User: A cysteine catches my eye first: this target, a thioredoxin family protein from Bacteroidota, carries the Trp-Cys-Gly-Ala-Cys motif typical of its fold, and a nanobody is modelled against that face.
Target sequence: MAVSNVNDSEFNKALKTHDDVIVKYYADWCGACRLYAPIFKRLSEDKRFKKVKFLEVNIDHCPRAKGKVKIDFIPFVATFKNGELLDAMPTTQQTKTVIMLEELVRYDALIEHNYR
Starting nanobody: QVQLVESGGGSVQAGGSLRLSCAASGYTSSILAIGWFRQAPGKEREGVAALIIKHGITYYADSVKGRFTVSLDNAKNTVYLQMNSLKPEDTALYYCAAKLSSSGDAELPKYYDYWGQGTQVTVSA

Backbone model:
Amino acid sequence: MAVSNVNDSEFNKALKTHDDVIVKYYADWCGACRLYAPIFKRLSEDKRFKKVKFLEVNIDHCPRAKGKVKIDFIPFVATFKNGELLDAMPTTQQTKTVIMLEELVRYDALIEHNYR
Amino acid sequence: QVQLVESGGGSVQAGGSLRLSCAASGYTSSILAIGWFRQAPGKEREGVAALIIKHGITYYADSVKGRFTVSLDNAKNTVYLQMNSLKPEDTALYYCAAKLSSSGDAELPKYYDYWGQGTQVTVSA
């Protein structure tokens, strides 16, 4: 399964064991989250992002994971590089999510370039 | 119920500036975001800018980044859109809208619950 549904413990473990993580924050009462879910799932199966760990977190059950970001609207998406928050925004759009994923996978290349 | 009234539209030459106002009344404490949208003749309504009230976070369409600024006067329940370096392609009917649900995003019109009647902005070459 390309998207992992995680609790707080599993969330923290994923951040420690994967270099590139993207997280979708959702709730069961959120209609827009249900419409967004297949977009996020499809991106998790895209070979461009095969190194990225895709997580989903239910905000009503995961206070520690929720606390890593400031959420006003859901679905809310955040990226983590080497356990540290890189980018975060509410979005229902594939194009915005792809931009976040591209920035996540290119981050190491940008750092390496600057050292040369 | 929330009522929204836009003002500040008008005609200006390219390179000029205008400030739009969105005065909110009614159940304003329930508003989670105020968005600015625009519609040119023959085109669909599109998001321009949004202010998320709780955290003061702002979003801008790529076409207006660096030229437009959204701000809030909480005492007056009024949101402003400062429009600088205006271009003919900014010509449109401008609407403010209020989002009362935490479901959805701040960019798409379908996630906004209350709408003003609009104010016309015309930018001549």
What does the nanobody do there before anything changes?

Expert: Numbering runs sequentially along each chain. Structures and outcomes alike come from computation, judged at the modelled interface; nothing here is measured.

In the starting model, the target's F73 is the hub: the binder's L32 and A33 (CDR1), I52 (CDR2), and K99 and A106 (CDR3) all pack against it. In CDR2, H55 H-bonds to the target's D72 and Y59 covers its P90. In CDR3, the backbones of S102 and G104 H-bond with the backbone of I74, and S103 H-bonds to the backbone of A32, just past the target's C30. D105 holds T92, E107 forms a salt bridge with K96, L108 packs on Q93, and Y111 rests on A32 and T92. This is the first baseline.

User: After K99->L and L108->Y, both in CDR3, how well does this binder bind?

Expert: Probably far less well than before, so the baseline stays. In the baseline, K99 lies along the target's F73 and L108 packs on its Q93. With both edits, the model no longer places the binder with confidence, so no new contacts can be trusted. One possible reason is that tyrosine is too large for the spot L108 fills, but the pair can't be separated.

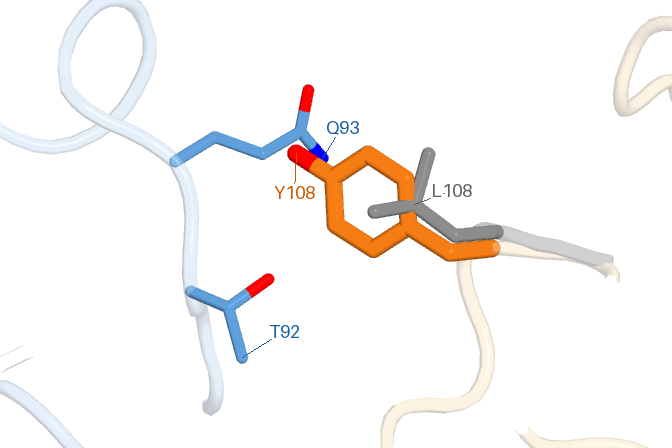
L108->Y beside the target's T92 and Q93, laid onto the baseline's pose, with the old side chain gray, the new one orange and the target blue. Here and below, any dashes link polar atoms that lie close in one sampled model; some don't hold up in repeat predictions, and the text doesn't count them.

User: What's the binding verdict on H55->R in CDR2 with E107->Y in CDR3?

Expert: Unfavorable: much weaker predicted binding, and the baseline is kept. H55 packs on the target's K70 and D72 and H-bonds to D72, while E107 pairs with K96 and H-bonds to Q93. The edited complex has no dependable pose. Tyrosine has no negative charge to offer K96, which may be part of the cost; how much arginine adds is unclear.

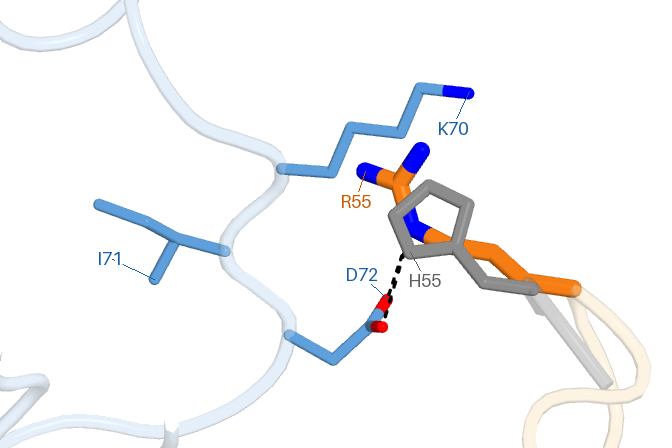
H55->R beside the target's K70, I71 and D72.

User: Consider A33->W in CDR1 and Y59->T in CDR2. Do they raise, lower, or preserve binding to the target?

Expert: They lower it, by a wide margin in the predictions, and neither is carried forward. A33 is a small residue against the target's F73, and Y59 lays its ring on P90. After the edits, the binding position becomes uncertain. Tryptophan may be too bulky beside F73, while threonine gives up an aromatic surface over P90; either could contribute.

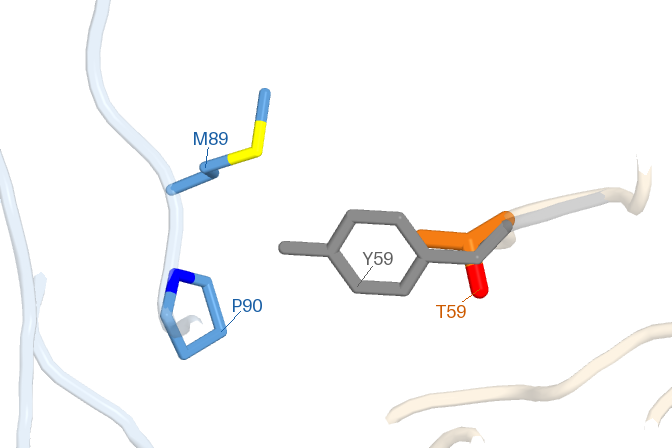
Y59->T beside the target's M89 and P90, laid onto the baseline's pose.

User: After D105->L and E107->D, two CDR3 edits, how well does this binder bind?

Expert: Probably much less well than before, so the baseline is unchanged. D105 packs on the target's T91 and T92 and H-bonds to T92, through both its side chain and its backbone. E107 reaches K96 and Q93. The edited version gives no reliable placement. Leucine can't H-bond through its side chain, and aspartate is shorter than glutamate, so both anchors are plausibly weakened.

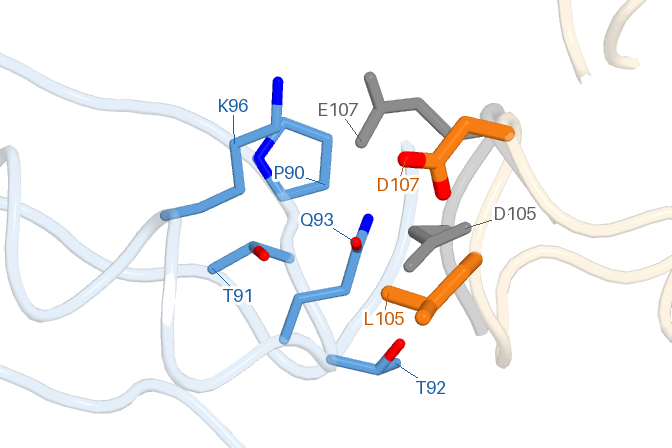
D105->L and E107->D near the target's P90, T91, T92, Q93 and K96, laid onto the baseline's pose.

User: What's the binding verdict on A33->T in CDR1 with I52->L in CDR2?

Expert: Unfavorable: far weaker binding is predicted, and both edits are dropped. A33 and I52 sit side by side on the target's F73, with I52 also touching D72. Once they change, the model loses its confident fit. Threonine is larger and more polar than alanine, which may suit the crowded F73 surface poorly, though the leucine could equally be at fault.

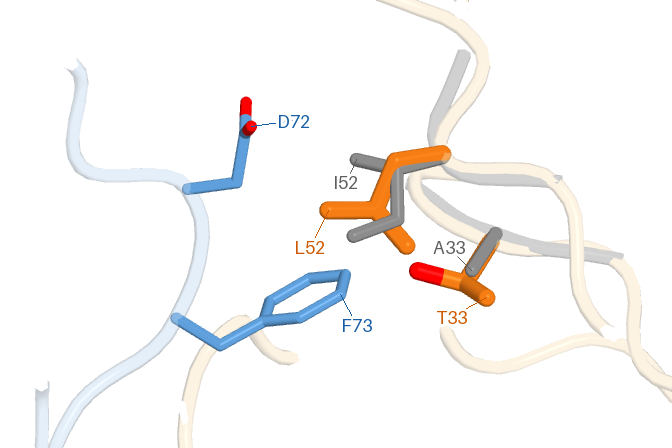
A33->T and I52->L beside the target's D72 and F73, laid onto the baseline's pose.

User: Consider I52->T in CDR2 and S102->A in CDR3. Do they raise, lower, or preserve binding to the target?

Expert: They raise it, a clear predicted gain, and both edits join the baseline. T52 still packs on the target's D72 and F73 and now H-bonds to D72. A102 keeps its backbone H-bond with I74 and adds packing on W29. Nearby, S103 comes to rest on C30, while L32 loses its packing on F73. A hydroxyl beside an acid and a small nonpolar residue beside tryptophan both look well suited, but the gain belongs to the pair.

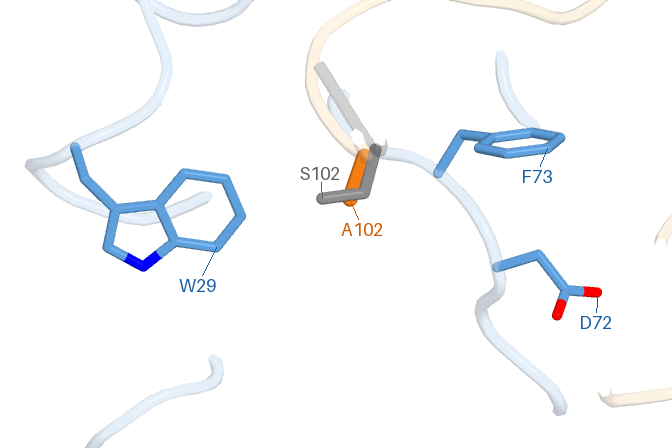
S102->A near the target's W29, D72 and F73.

User: After A102->K and G104->I, both in CDR3, how well does this binder bind?

Expert: Probably far less well than before; the baseline keeps A102 and G104. These two residues share the backbone H-bonds with the target's I74, and A102 also packs on W29. The edited model gives no trustworthy pose. Both replacements put much bulkier side chains where the strand-like pairing runs close to the target, so crowding is a reasonable inference.

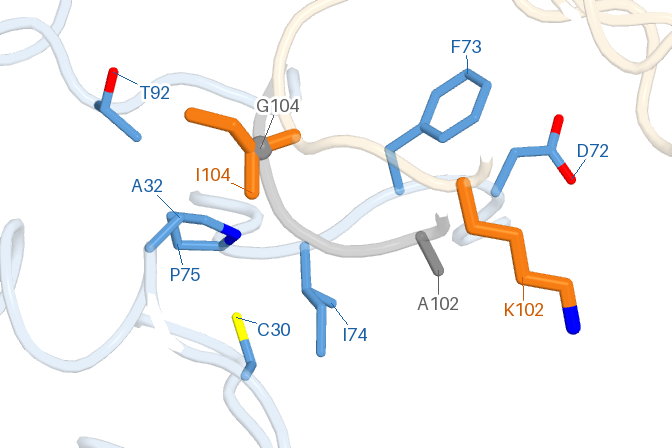
A102->K and G104->I near the target's C30, A32, D72, F73, I74, P75 and T92, laid out as a close-up.

User: What's the binding verdict on T52->S in CDR2 with D105->Q in CDR3?

Expert: Unfavorable: much weaker predicted binding, and the baseline stands. T52 packs on the target's D72 and F73 and H-bonds to D72; D105 packs on and H-bonds to T92. Neither set of contacts can be confirmed afterwards, because the pose is no longer confident. Serine keeps the hydroxyl but loses a methyl group, and glutamine loses the negative charge. Either loss may matter.

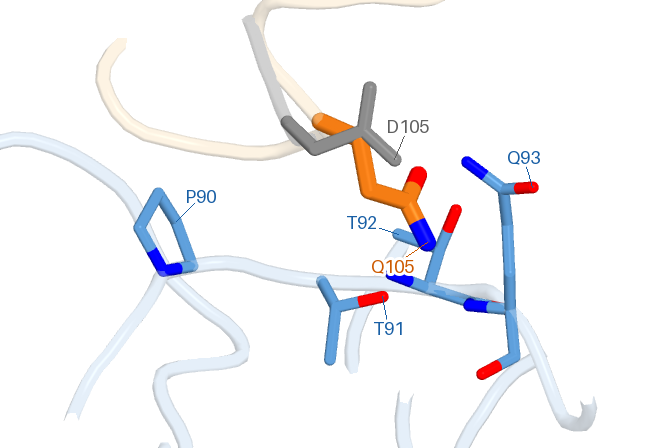
D105->Q near the target's P90, T91, T92 and Q93, laid onto the baseline's pose.

User: Consider L32->S in CDR1 and S103->R in CDR3. Do they raise, lower, or preserve binding to the target?

Expert: They lower it sharply, according to the predictions, and are not kept. In the current baseline L32 only grazes the target's F73, whereas S103 packs on C30 and H-bonds to the backbone of A32. The edited binder has no settled position in the model. Arginine is much larger than serine and charged, so it may not fit where S103 tucks in.

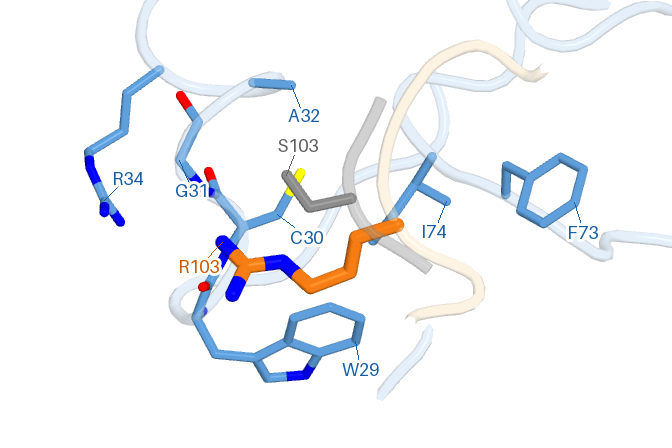
S103->R near the target's W29, C30, G31, A32, R34, F73 and I74, laid onto the baseline's pose.

User: After L32->N in CDR1 and K99->L in CDR3, how well does this binder bind?

Expert: Probably less well than before, a plain loss, so the baseline stays. Here the pose can be read. K99 packs on the target's F73 and L32 grazes it, but N32 and L99 hold no lasting contact with the target. H55 gains packing on I71 and a backbone H-bond to D72, while Y111 loses T92. Thinner cover over F73 probably outweighs those gains.

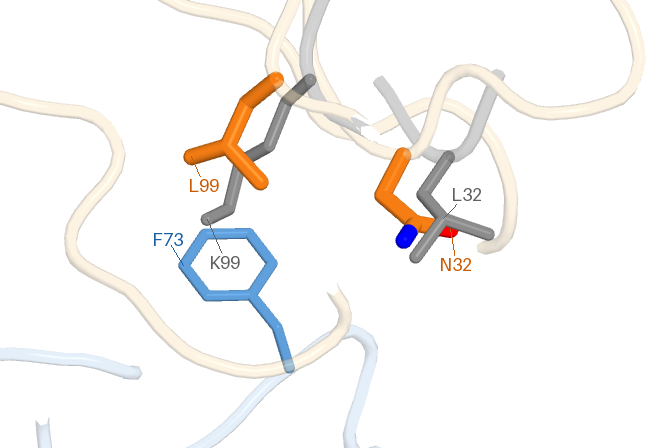
L32->N and K99->L beside the target's F73.

User: What's the binding verdict on S103->G with L108->F, both in CDR3?

Expert: Unfavorable: far weaker binding is predicted, and neither edit is adopted. S103 packs on the target's C30 and H-bonds to the backbone of A32, while L108 now makes only light contact with T92 and Q93. The new model can't be placed with confidence. Glycine has no side chain to make the serine's H-bond, a likely cost, though phenylalanine's added size may also hurt.

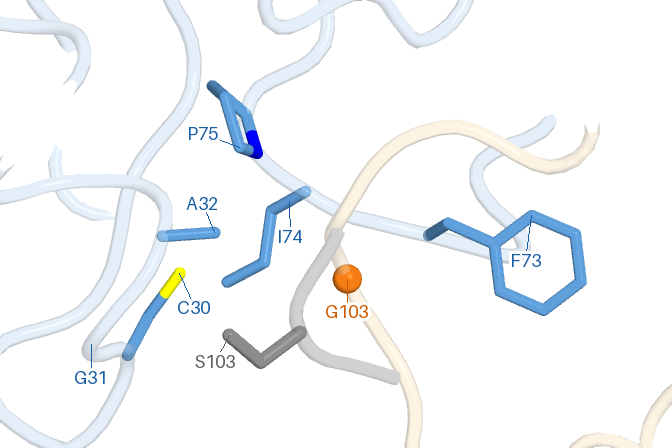
S103->G near the target's C30, G31, A32, F73, I74 and P75, laid onto the baseline's pose.

User: Consider K54->L in CDR2 and A102->L in CDR3. Do they raise, lower, or preserve binding to the target?

Expert: They lower it, plainly but not drastically in the predictions, so the baseline holds. The contacts don't explain why. L54 stays at the edge of the target's D72, as K54 does, and L102 keeps both the packing on W29 and the backbone H-bond with I74. L32 even regains F73. Losing a positive charge near D72 is one possible cost, but that is a guess.

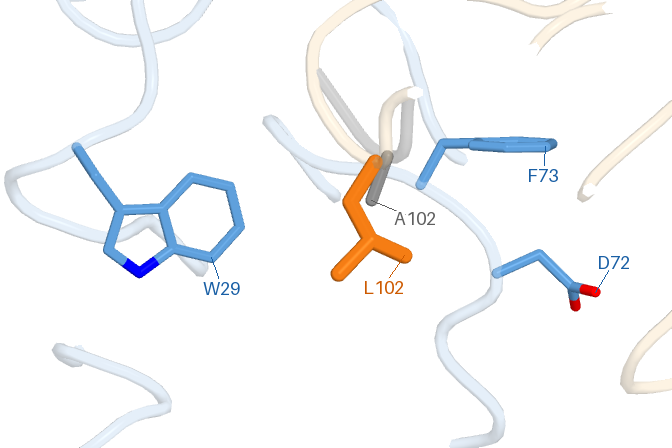
A102->L near the target's W29, D72 and F73.

User: After A102->P and G104->Y, again in CDR3, how well does this binder bind?

Expert: Probably far less well than before, and the baseline is unchanged. A102 and G104 both H-bond through their backbones with the target's I74, and A102 packs on W29. With the edits, no pose is convincing. Proline stiffens the backbone and limits its H-bonding, and tyrosine is very large for a glycine's place, so the pairing with I74 is likely disturbed.

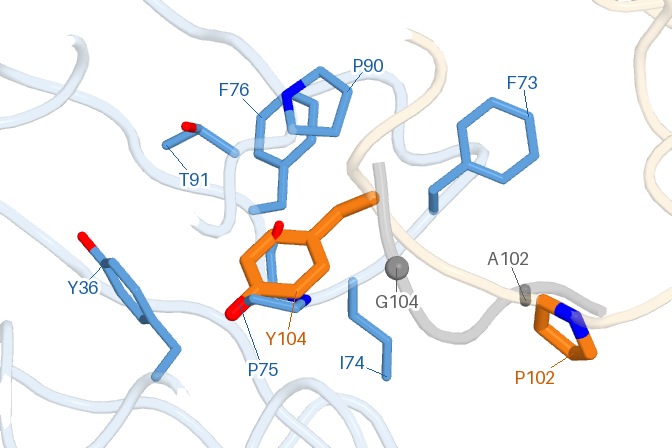
A102->P and G104->Y near the target's Y36, F73, I74, P75, F76, P90 and T91.

User: What's the binding verdict on D105->E with Y111->F, both in CDR3?

Expert: Favorable: clearly stronger predicted binding, and both edits enter the baseline. E105 packs on the target's P90, T91 and T92, and H-bonds to T92 and Q93, where D105 reaches only T92. F111 keeps Y111's packing on A32 and T92. L32 regains F73, while E107 gives up its H-bond to Q93 but not its salt bridge with K96. The longer acid plausibly helps by reaching further; the share due to F111 can't be isolated.

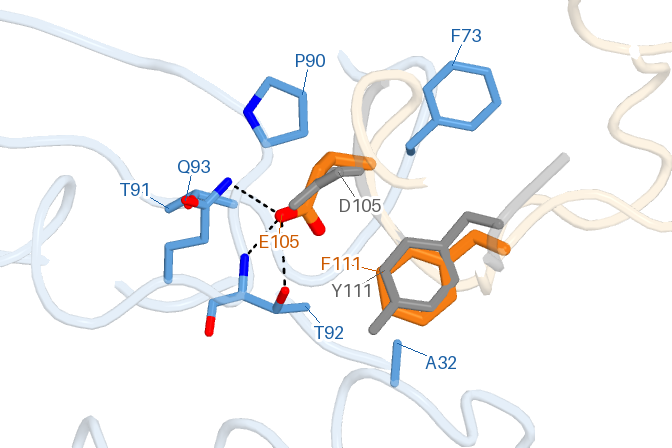
D105->E and Y111->F near the target's A32, F73, P90, T91, T92 and Q93.

User: Consider G104->S and E105->Q in CDR3. Do they raise, lower, or preserve binding to the target?

Expert: They lower it heavily in the predictions, and the baseline keeps G104 and E105. G104 shares a backbone H-bond with the target's I74, and E105 packs and H-bonds around T92 and Q93. The edited complex lacks a confident pose. Glutamine matches glutamate in size but not in charge, so the lost charge may matter, as may even a small side chain at 104.

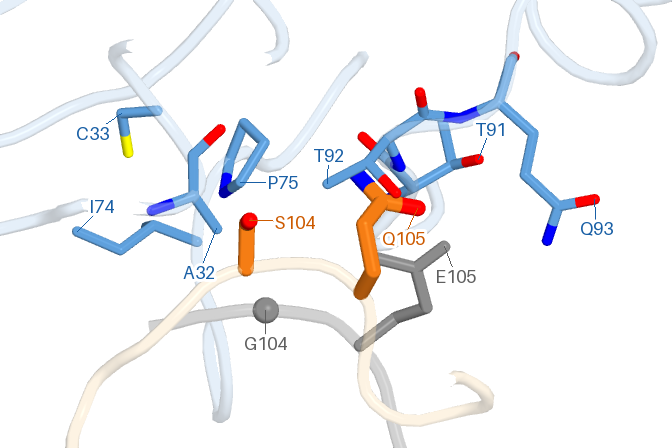
G104->S and E105->Q near the target's A32, C33, I74, P75, T91, T92 and Q93, laid onto the baseline's pose.

User: Which design comes out best, then?

Expert: The baseline carrying I52->T, S102->A, D105->E and Y111->F. It is predicted to bind far better than the start, with moderate confidence in its interface.
Best design: QVQLVESGGGSVQAGGSLRLSCAASGYTSSILAIGWFRQAPGKEREGVAALTIKHGITYYADSVKGRFTVSLDNAKNTVYLQMNSLKPEDTALYYCAAKLSASGEAELPKFYDYWGQGTQVTVSA

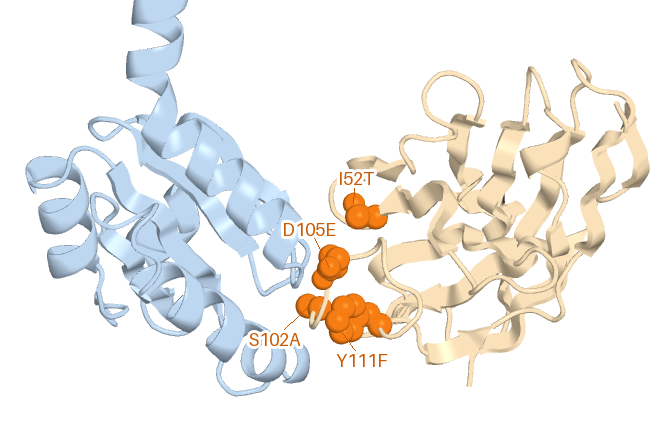
The whole complex, with the target pale blue, the binder pale orange, and the side chains that differ from the start shown as orange spheres.

User: So what does this target want from a binder?

Expert: The predictions favor close cover over the target's F73: a small A33, a nonpolar L32 and the long K99. Larger residues at 33, polar ones at 32 and leucine at 99 all appear in losing pairs. At 52, threonine suits D72 and F73 together; serine and leucine fare badly in their pairs. H55 and Y59 are best left to cover D72 and P90.

Along I74, keep CDR3 slim. Alanine at 102 fits beside W29, while lysine, leucine and proline there all come with losses. G104 tolerates none of the isoleucine, tyrosine or serine tried, and S103 does better than arginine or glycine beside C30 and A32. Every one of these tests is paired, so the blame stays shared.

Toward T92, Q93 and K96, the predictions favor acids with reach: glutamate at 105 and at 107. Leucine or glutamine at 105, and tyrosine or aspartate at 107, accompany large losses. Leucine at 108 looks safer than a bulky aromatic, and phenylalanine at 111 is compatible with the best design, though its own effect is unknown. Above all, avoid bulk at 33 and 104, and avoid giving up the negative charge at 105.